Biochemist: What surface does this minibinder cover on its target, a Rhizobium protein containing a CdiA C-terminal tRNA nuclease domain?

The target is: MQPEDFSATTKSKCYGALSSFAVLAKGESVGANGGSIIASSLKGVSQEEIQFAYDSATSGNKVVILGGSKSQGLDFLINDQRFELATVSKNSTVTVQRSILEKIDSKTRVASGASIVIDGRAANLSRGTAEQAMKNVMSDALYDQNAPTITIYTAQGKLVYSYPK

The starting binder is: SMKKLIKELIKIAKKQKDKYTLEELLELIMEYSMKSGLKSGMTEDQAFEAFKKVIPVVGFYMIFNGLDEDDEDEDEDDEDD

A model of the two together, with the target as the first chain:
């Protein structure tokens, strides 16, 4: 086997991945779990945001990418519910806390009524760090009865917070 | 880095888009991504996992006409190693 070549078994797996991508990318809702993904434009959408949308679709969800702005993050629909995504780059309480508070106070998010998703998996965000960040958020005056639902993806699973009654 | 690899693959796809079908372009991207991973010292399994992350980003750019857009103002993060 050549040093830069790869085995026939691995080639077969690669072709399988290409085939699965092609089916999903044609807007057909026939991934293994029945998900789909549609976009009108990818302008302003980061690589991490595309990956998040793809992972959601392969998990069986209906995803619509509404477009992005580098100043506003990604807007998209998952199963007809509107979300704004922020991808955090550090396993840091302050980083997560600030990202959430900025989204709570964002004019664009408030106007749209979107829920908040924080994806910390690429930064290996720990559950404990996410829980502490949310504890700090819940103590902030910006977190009140009008706060959206907040979902945080950590290395140990996702956390979902809704304002208590 | 993964971002640099994706930028290179998008550049290759833009240059070759008039010569090849979508399926042929995806195959070129597969070959480049896998060989780049192996050259960098990855195992075949590691290179395959990287390729799986690459394909949706490059593929959706190709399908949704992202190849014709200027993307100079994204991915300008400092990625220090």
């Amino acid at each position: 086997m050549q040093p830069e070549d790869f085995s026939a078994t691995t080639k077969s797996k690669c072709y399988g991945a290409l085939s699965s991508f092609a089916v999903l990318a044609k807007g057909e809702s026939v991934g293994a779990n029945g998900g789909s993904i549609i976009a009108s434009s990818l302008k302003g959408v980061s690589q991490e945001e595309i990956q998040f949308a793809y992972d959601s679709a392969t998990s069986g969800n209906k995803v619509v990418i509404l477009g992005g702005s580098k100043s506003q993050g990604l807007d998209f629909l998952i199963n007809d519910q509107r979300f704004e995504l922020a991808t955090v780059s550090k396993n840091s309480t302050v980083t997560v806390q600030r990202s959430i508070l900025e989204k709570i106070d964002s004019k664009t998010r408030v106007a749209s009524g979107a829920s908040i998703v924080i994806d910390g998996r690429a930064a290996n965000l720990s559950r404990g760090t996410a829980e502490q960040a949310m504890k700090n958020v819940m103590s902030d005056a910006l977190y009140d009865q009008n706060a959206p639902t907040i979902t945080i993806y950590t290395a140990q699973g996702k956390l979902v917070y809704s304002y208590p009654k | 880095s993964m971002k640099k690899l994706i930028k290179e693959l998008i550049k290759i796809a833009k240059k070759q888009k008039d010569k090849y079908t979508l399926e042929e372009l995806l195959e070129l991207i597969m070959e480049y991504s896998m060989k780049s991973g192996l050259k960098s010292g990855m195992t075949e399994d590691q290179a395959f996992e990287a390729f799986k992350k690459v394909i949706p980003v490059v593929g959706f750019y190709m399908i949704f006409n992202g190849l014709d857009e200027d993307d100079e103002d994204e991915d300008e993060d400092d990625e220090d190693d």

Structural biologist: It covers a largely nonpolar stretch running from target Phe6 past Cys14, Leu18 and Phe21 to Ile37 and Leu42, along with a neighboring helix bearing Gln47, Ile50 and Tyr54. The binder's second and third helices make most of the contacts. Every structure and binding effect here is computed, not measured.

Biochemist: What does M34Y do in the binder's second helix?

Structural biologist: Met34 rests against target Phe6 and Cys14. With tyrosine, the modelled interface deteriorates sharply. No reliable binding arrangement emerges, so I can only suggest that a rigid ring fits poorly where a flexible chain sat.

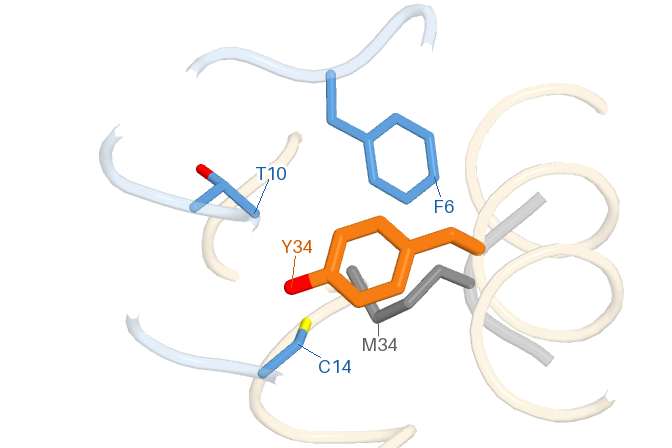
M34Y beside target Phe6, Thr10 and Cys14, with the old side chain gray, the new one orange and target residues blue. In every panel, a dashed line is a polar contact in that particular model; the text goes by what most predictions agree on, which may be fewer bonds.

Biochemist: And E31M, on the same helix?

Structural biologist: Glu31 only grazes target Phe6 and Lys11. The change is predicted to be tolerated, with no real gain, and is not kept. Methionine lies against Phe6 and binder Leu38 reaches target Asp5, but these peripheral contacts apparently add little.

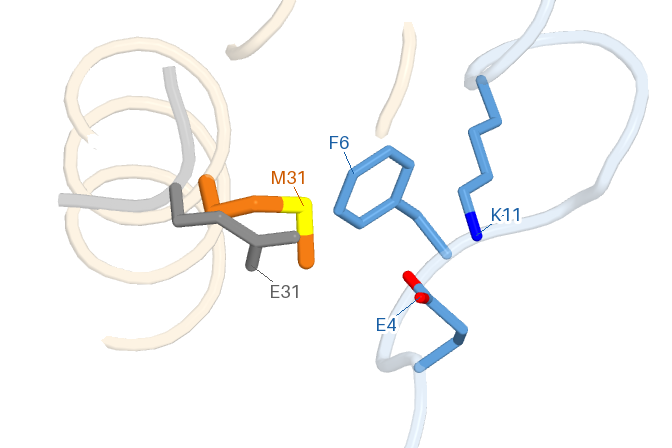
E31M with target Glu4, Phe6 and Lys11.

Biochemist: What about F64Y in the third helix?

Structural biologist: Phe64 sits against target Ala39 and Leu42. This mutant comes out ahead in the prediction and becomes the baseline. Tyrosine keeps both contacts and adds a hydrogen bond to the Ala39 backbone, so a ring with a polar group seems to suit this spot.

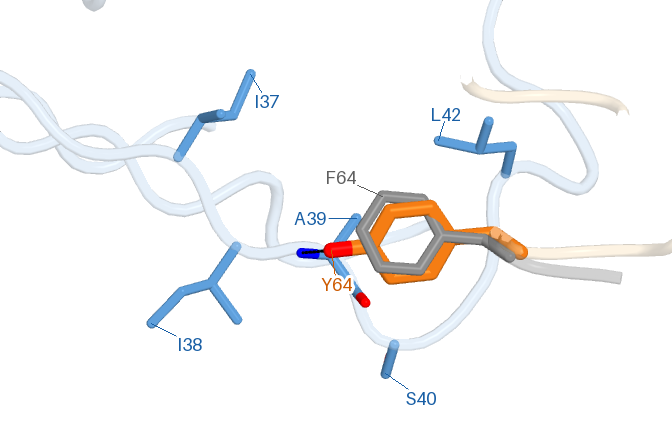
F64Y with target Ile37, Ile38, Ala39, Ser40 and Leu42.

Biochemist: How does I63V fare next door?

Structural biologist: Ile63 touches target Phe21. Shortening it is predicted to be damaging. Valine meets target Ala25 instead, and binder Ile55 and Val57 lose their contacts with target Ala17 and Ile50. The longer isoleucine probably covers Phe21 better.

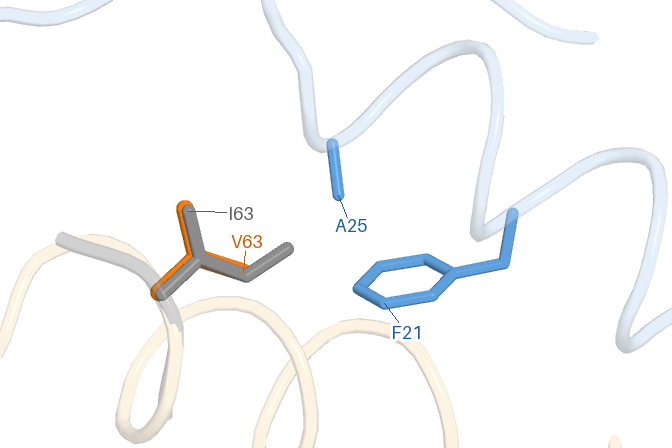
I63V with target Phe21 and Ala25.

Biochemist: And F60H, a turn back along that helix?

Structural biologist: Phe60 nestles against target Phe21 and Ile37. The mutant falls far behind in the prediction. Histidine retains both partners and adds target Leu42, while binder Glu31 loses a salt bridge to target Lys11. The likely cost is burying a polar ring among nonpolar side chains.

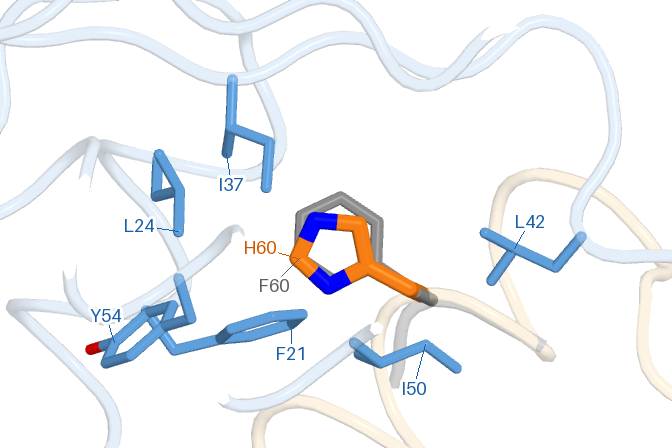
F60H amid target Phe21, Ile37, Leu42 and Tyr54.

Biochemist: What happens with M34Y/F51W?

Structural biologist: Met34 contacts target Phe6 and Cys14, while Phe51, in the third helix, covers target Cys14 and Leu18. The pair is predicted to be severely damaging, leaving no dependable placement for the binder. Crowding around Cys14 is plausible, but M34Y fares badly alone, so the tryptophan's own effect is unknown.

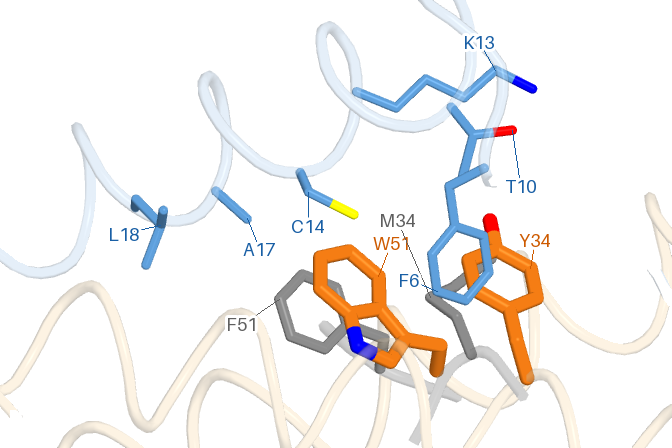
M34Y/F51W with target Phe6, Cys14, Ala17 and Leu18.

Biochemist: And E27D/I55Q?

Structural biologist: Glu27, in the second helix, leans on target Tyr15; Ile55, in the third, contacts target Ala17, Leu18 and Phe21. The modelled interface deteriorates greatly. Aspartate hydrogen-bonds to Tyr15, while glutamine keeps Leu18 and Phe21 but loses Ala17. An amide on that greasy patch may be costly, though the two changes cannot be separated.

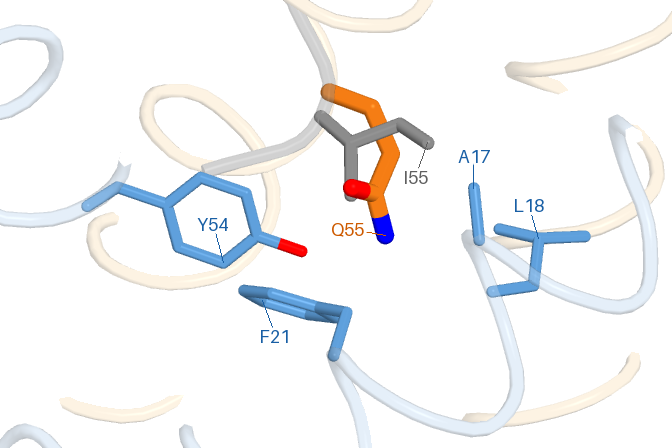
I55Q with target Ala17, Leu18, Phe21 and Tyr54.

Biochemist: What about P56L/Y64P, both in the third helix?

Structural biologist: Pro56 rests on target Tyr54, and Tyr64 engages target Ala39 and Leu42. This mutant comes out far behind in the prediction, without a trustworthy bound structure. Proline at 64 removes the ring and may disturb the helix, but leucine at 56 could also be responsible.

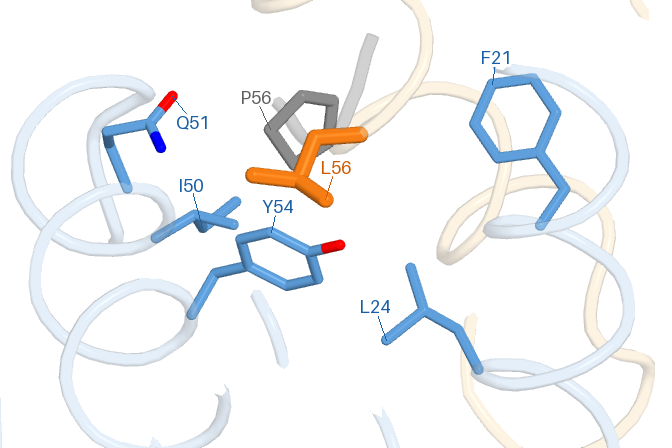
P56L with target Phe21, Ile50, Gln51 and Tyr54.

Biochemist: How about K53L, earlier in that helix?

Structural biologist: Lys53 scarcely reaches target Gln51. With leucine, the modelled interface deteriorates. The new side chain does settle against Gln51, so the contacts don't explain the result.

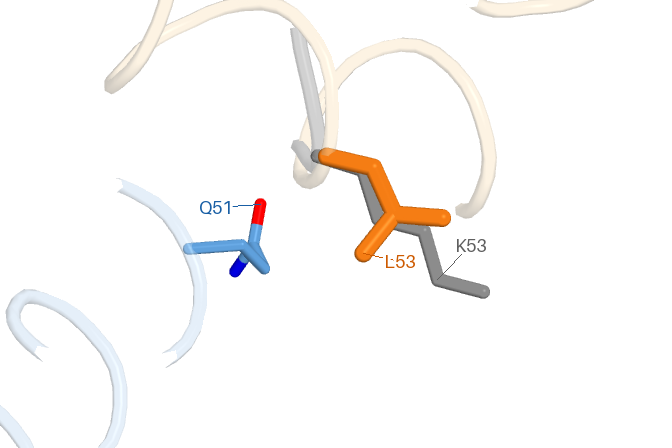
K53L with target Gln51.

Biochemist: And M30L/E44V?

Structural biologist: Met30, in the second helix, spans target Cys14, Tyr15 and Leu18. Glu44, in the third, touches target Phe6 and hydrogen-bonds to Ser7 and Thr10. Together the changes are predicted to be highly damaging, and the binder's position becomes uncertain. Valine cannot make those side-chain hydrogen bonds, and branched leucine may fit poorly; either could matter.

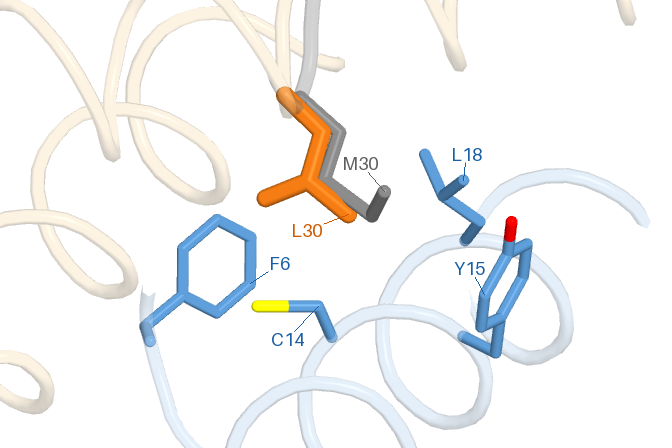
M30L laid onto the earlier design's pose, with target Phe6, Cys14, Tyr15 and Leu18.

Biochemist: What does Y61R/G66Q do?

Structural biologist: In the baseline, third-helix Tyr61 just brushes target Leu42, and Gly66, in the following loop, has no consistent partner. The modelled interface improves, and both changes join F64Y in the baseline. The binder shifts, with Arg61 lying along target Gln47 and Ile50. Gln66 contacts target Leu42 and Lys43 and hydrogen-bonds to Ser41 and the Lys43 backbone. Long polar side chains may suit this rim, though neither earns the credit alone.

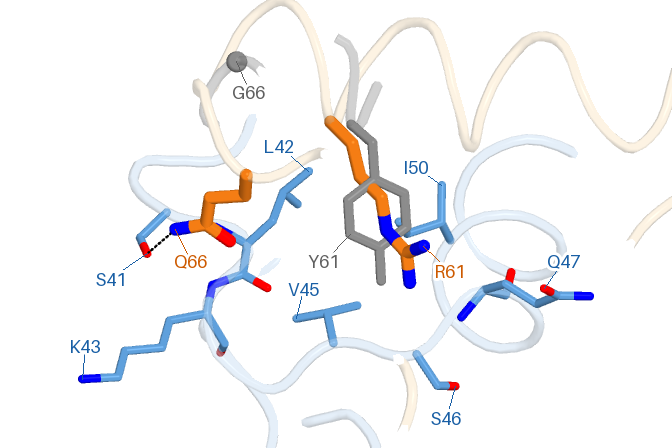
Y61R/G66Q with target Ser41, Leu42, Lys43, Gln47 and Ile50.

Biochemist: And Y64H?

Structural biologist: Tyr64 now touches target Ala39, Ser40 and Leu42, still bonding to the Ala39 backbone. The prediction comes out about level, so tyrosine stays. Histidine keeps the Ala39 and Leu42 contacts without that hydrogen bond, and binder Gln66 loses its bond to target Lys43. The Ala39 bond therefore looks dispensable here; a partly polar ring may be enough.

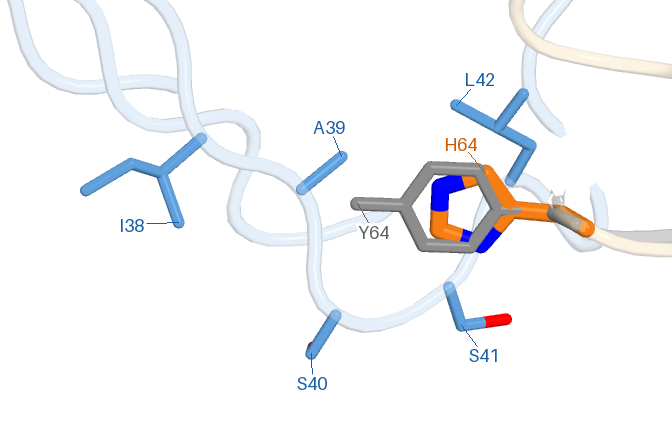
Y64H with target Ala39, Ser40, Ser41 and Leu42.

Biochemist: What about E49K/R61Y in the third helix?

Structural biologist: Glu49 makes no lasting contact with the target, while Arg61 meets target Gln47 and Ile50. The mutant lands far behind in the prediction. Lys49 finds no steady partner either, and Tyr61 only skims target Leu42. Losing the arginine's contacts is a plausible cause, but the charge reversal could contribute.

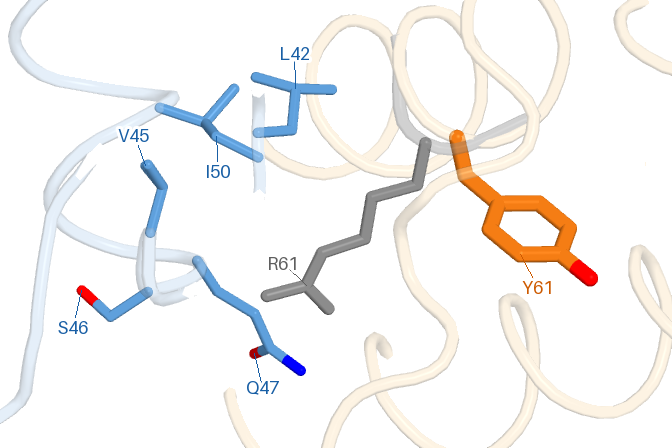
R61Y with target Leu42, Val45, Gln47 and Ile50.

Biochemist: How does G59W fare in the same helix?

Structural biologist: Gly59 hardly touches target Phe21. Tryptophan there is predicted to be very damaging. It contacts target Phe21, Ala22 and Ala25, but contacts elsewhere rearrange, with binder Ile55 leaving target Ala17 and binder Met34 leaving target Thr10. Its bulk may alter how the helices seat.

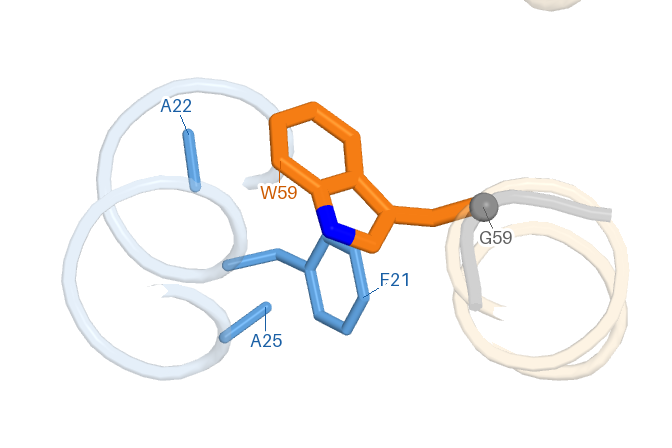
G59W with target Phe21, Ala22 and Ala25.

Biochemist: And F60L?

Structural biologist: In this baseline, Phe60 touches target Phe21, Ala25, Ile37 and Tyr54. The change is predicted to be advantageous and is kept. Leucine holds only Phe21 and Ile37. Among other shifts, binder Met30 regains target Leu18, and binder Glu31 recovers its salt bridge to target Lys11. Given the histidine result, this site seems to need nonpolar character more than a ring, and a smaller side chain may let the binder settle better.

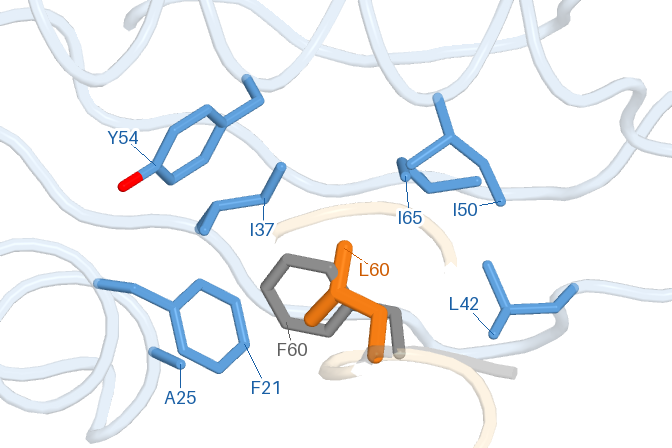
F60L with target Phe21, Ala25, Ile37 and Tyr54.

Biochemist: Which design is best overall?

Structural biologist: The one carrying F60L/Y61R/F64Y/G66Q, which comes out far ahead of the start in the prediction, with a confidently modelled interface.

Its sequence is: SMKKLIKELIKIAKKQKDKYTLEELLELIMEYSMKSGLKSGMTEDQAFEAFKKVIPVVGLRMIYNQLDEDDEDEDEDDEDD

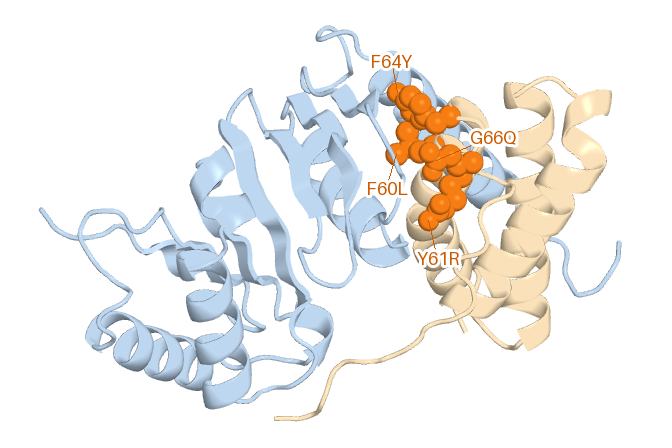
The whole final complex, with the target pale blue, the binder pale orange and side chains that differ from the start as orange spheres.

Biochemist: So what does this target want from a binder?

Structural biologist: The predictions favor a nonpolar center, with binder Met30, Met34, Phe51 and Ile55 covering the target from Phe6 to Phe21. Near target Phe21 and Ile37 they prefer leucine at binder position 60, and isoleucine over valine at 63.

Around the rim they favor polar groups: tyrosine or histidine at 64 beside target Ala39, and Arg61 together with Gln66 along the target's Leu42 to Val45 loop. Binder Glu44 retains its hydrogen bonds to target Ser7 and Thr10, although it, like Met30, Phe51 and Ile55, is only ever changed in a pair.

They disfavor bulky rings at 34 and 59, histidine at 60 and leucine at 53, and, less certainly, glutamine at 55 or proline at 64. Matching each side chain's size and polarity to its patch appears to matter more than adding contacts.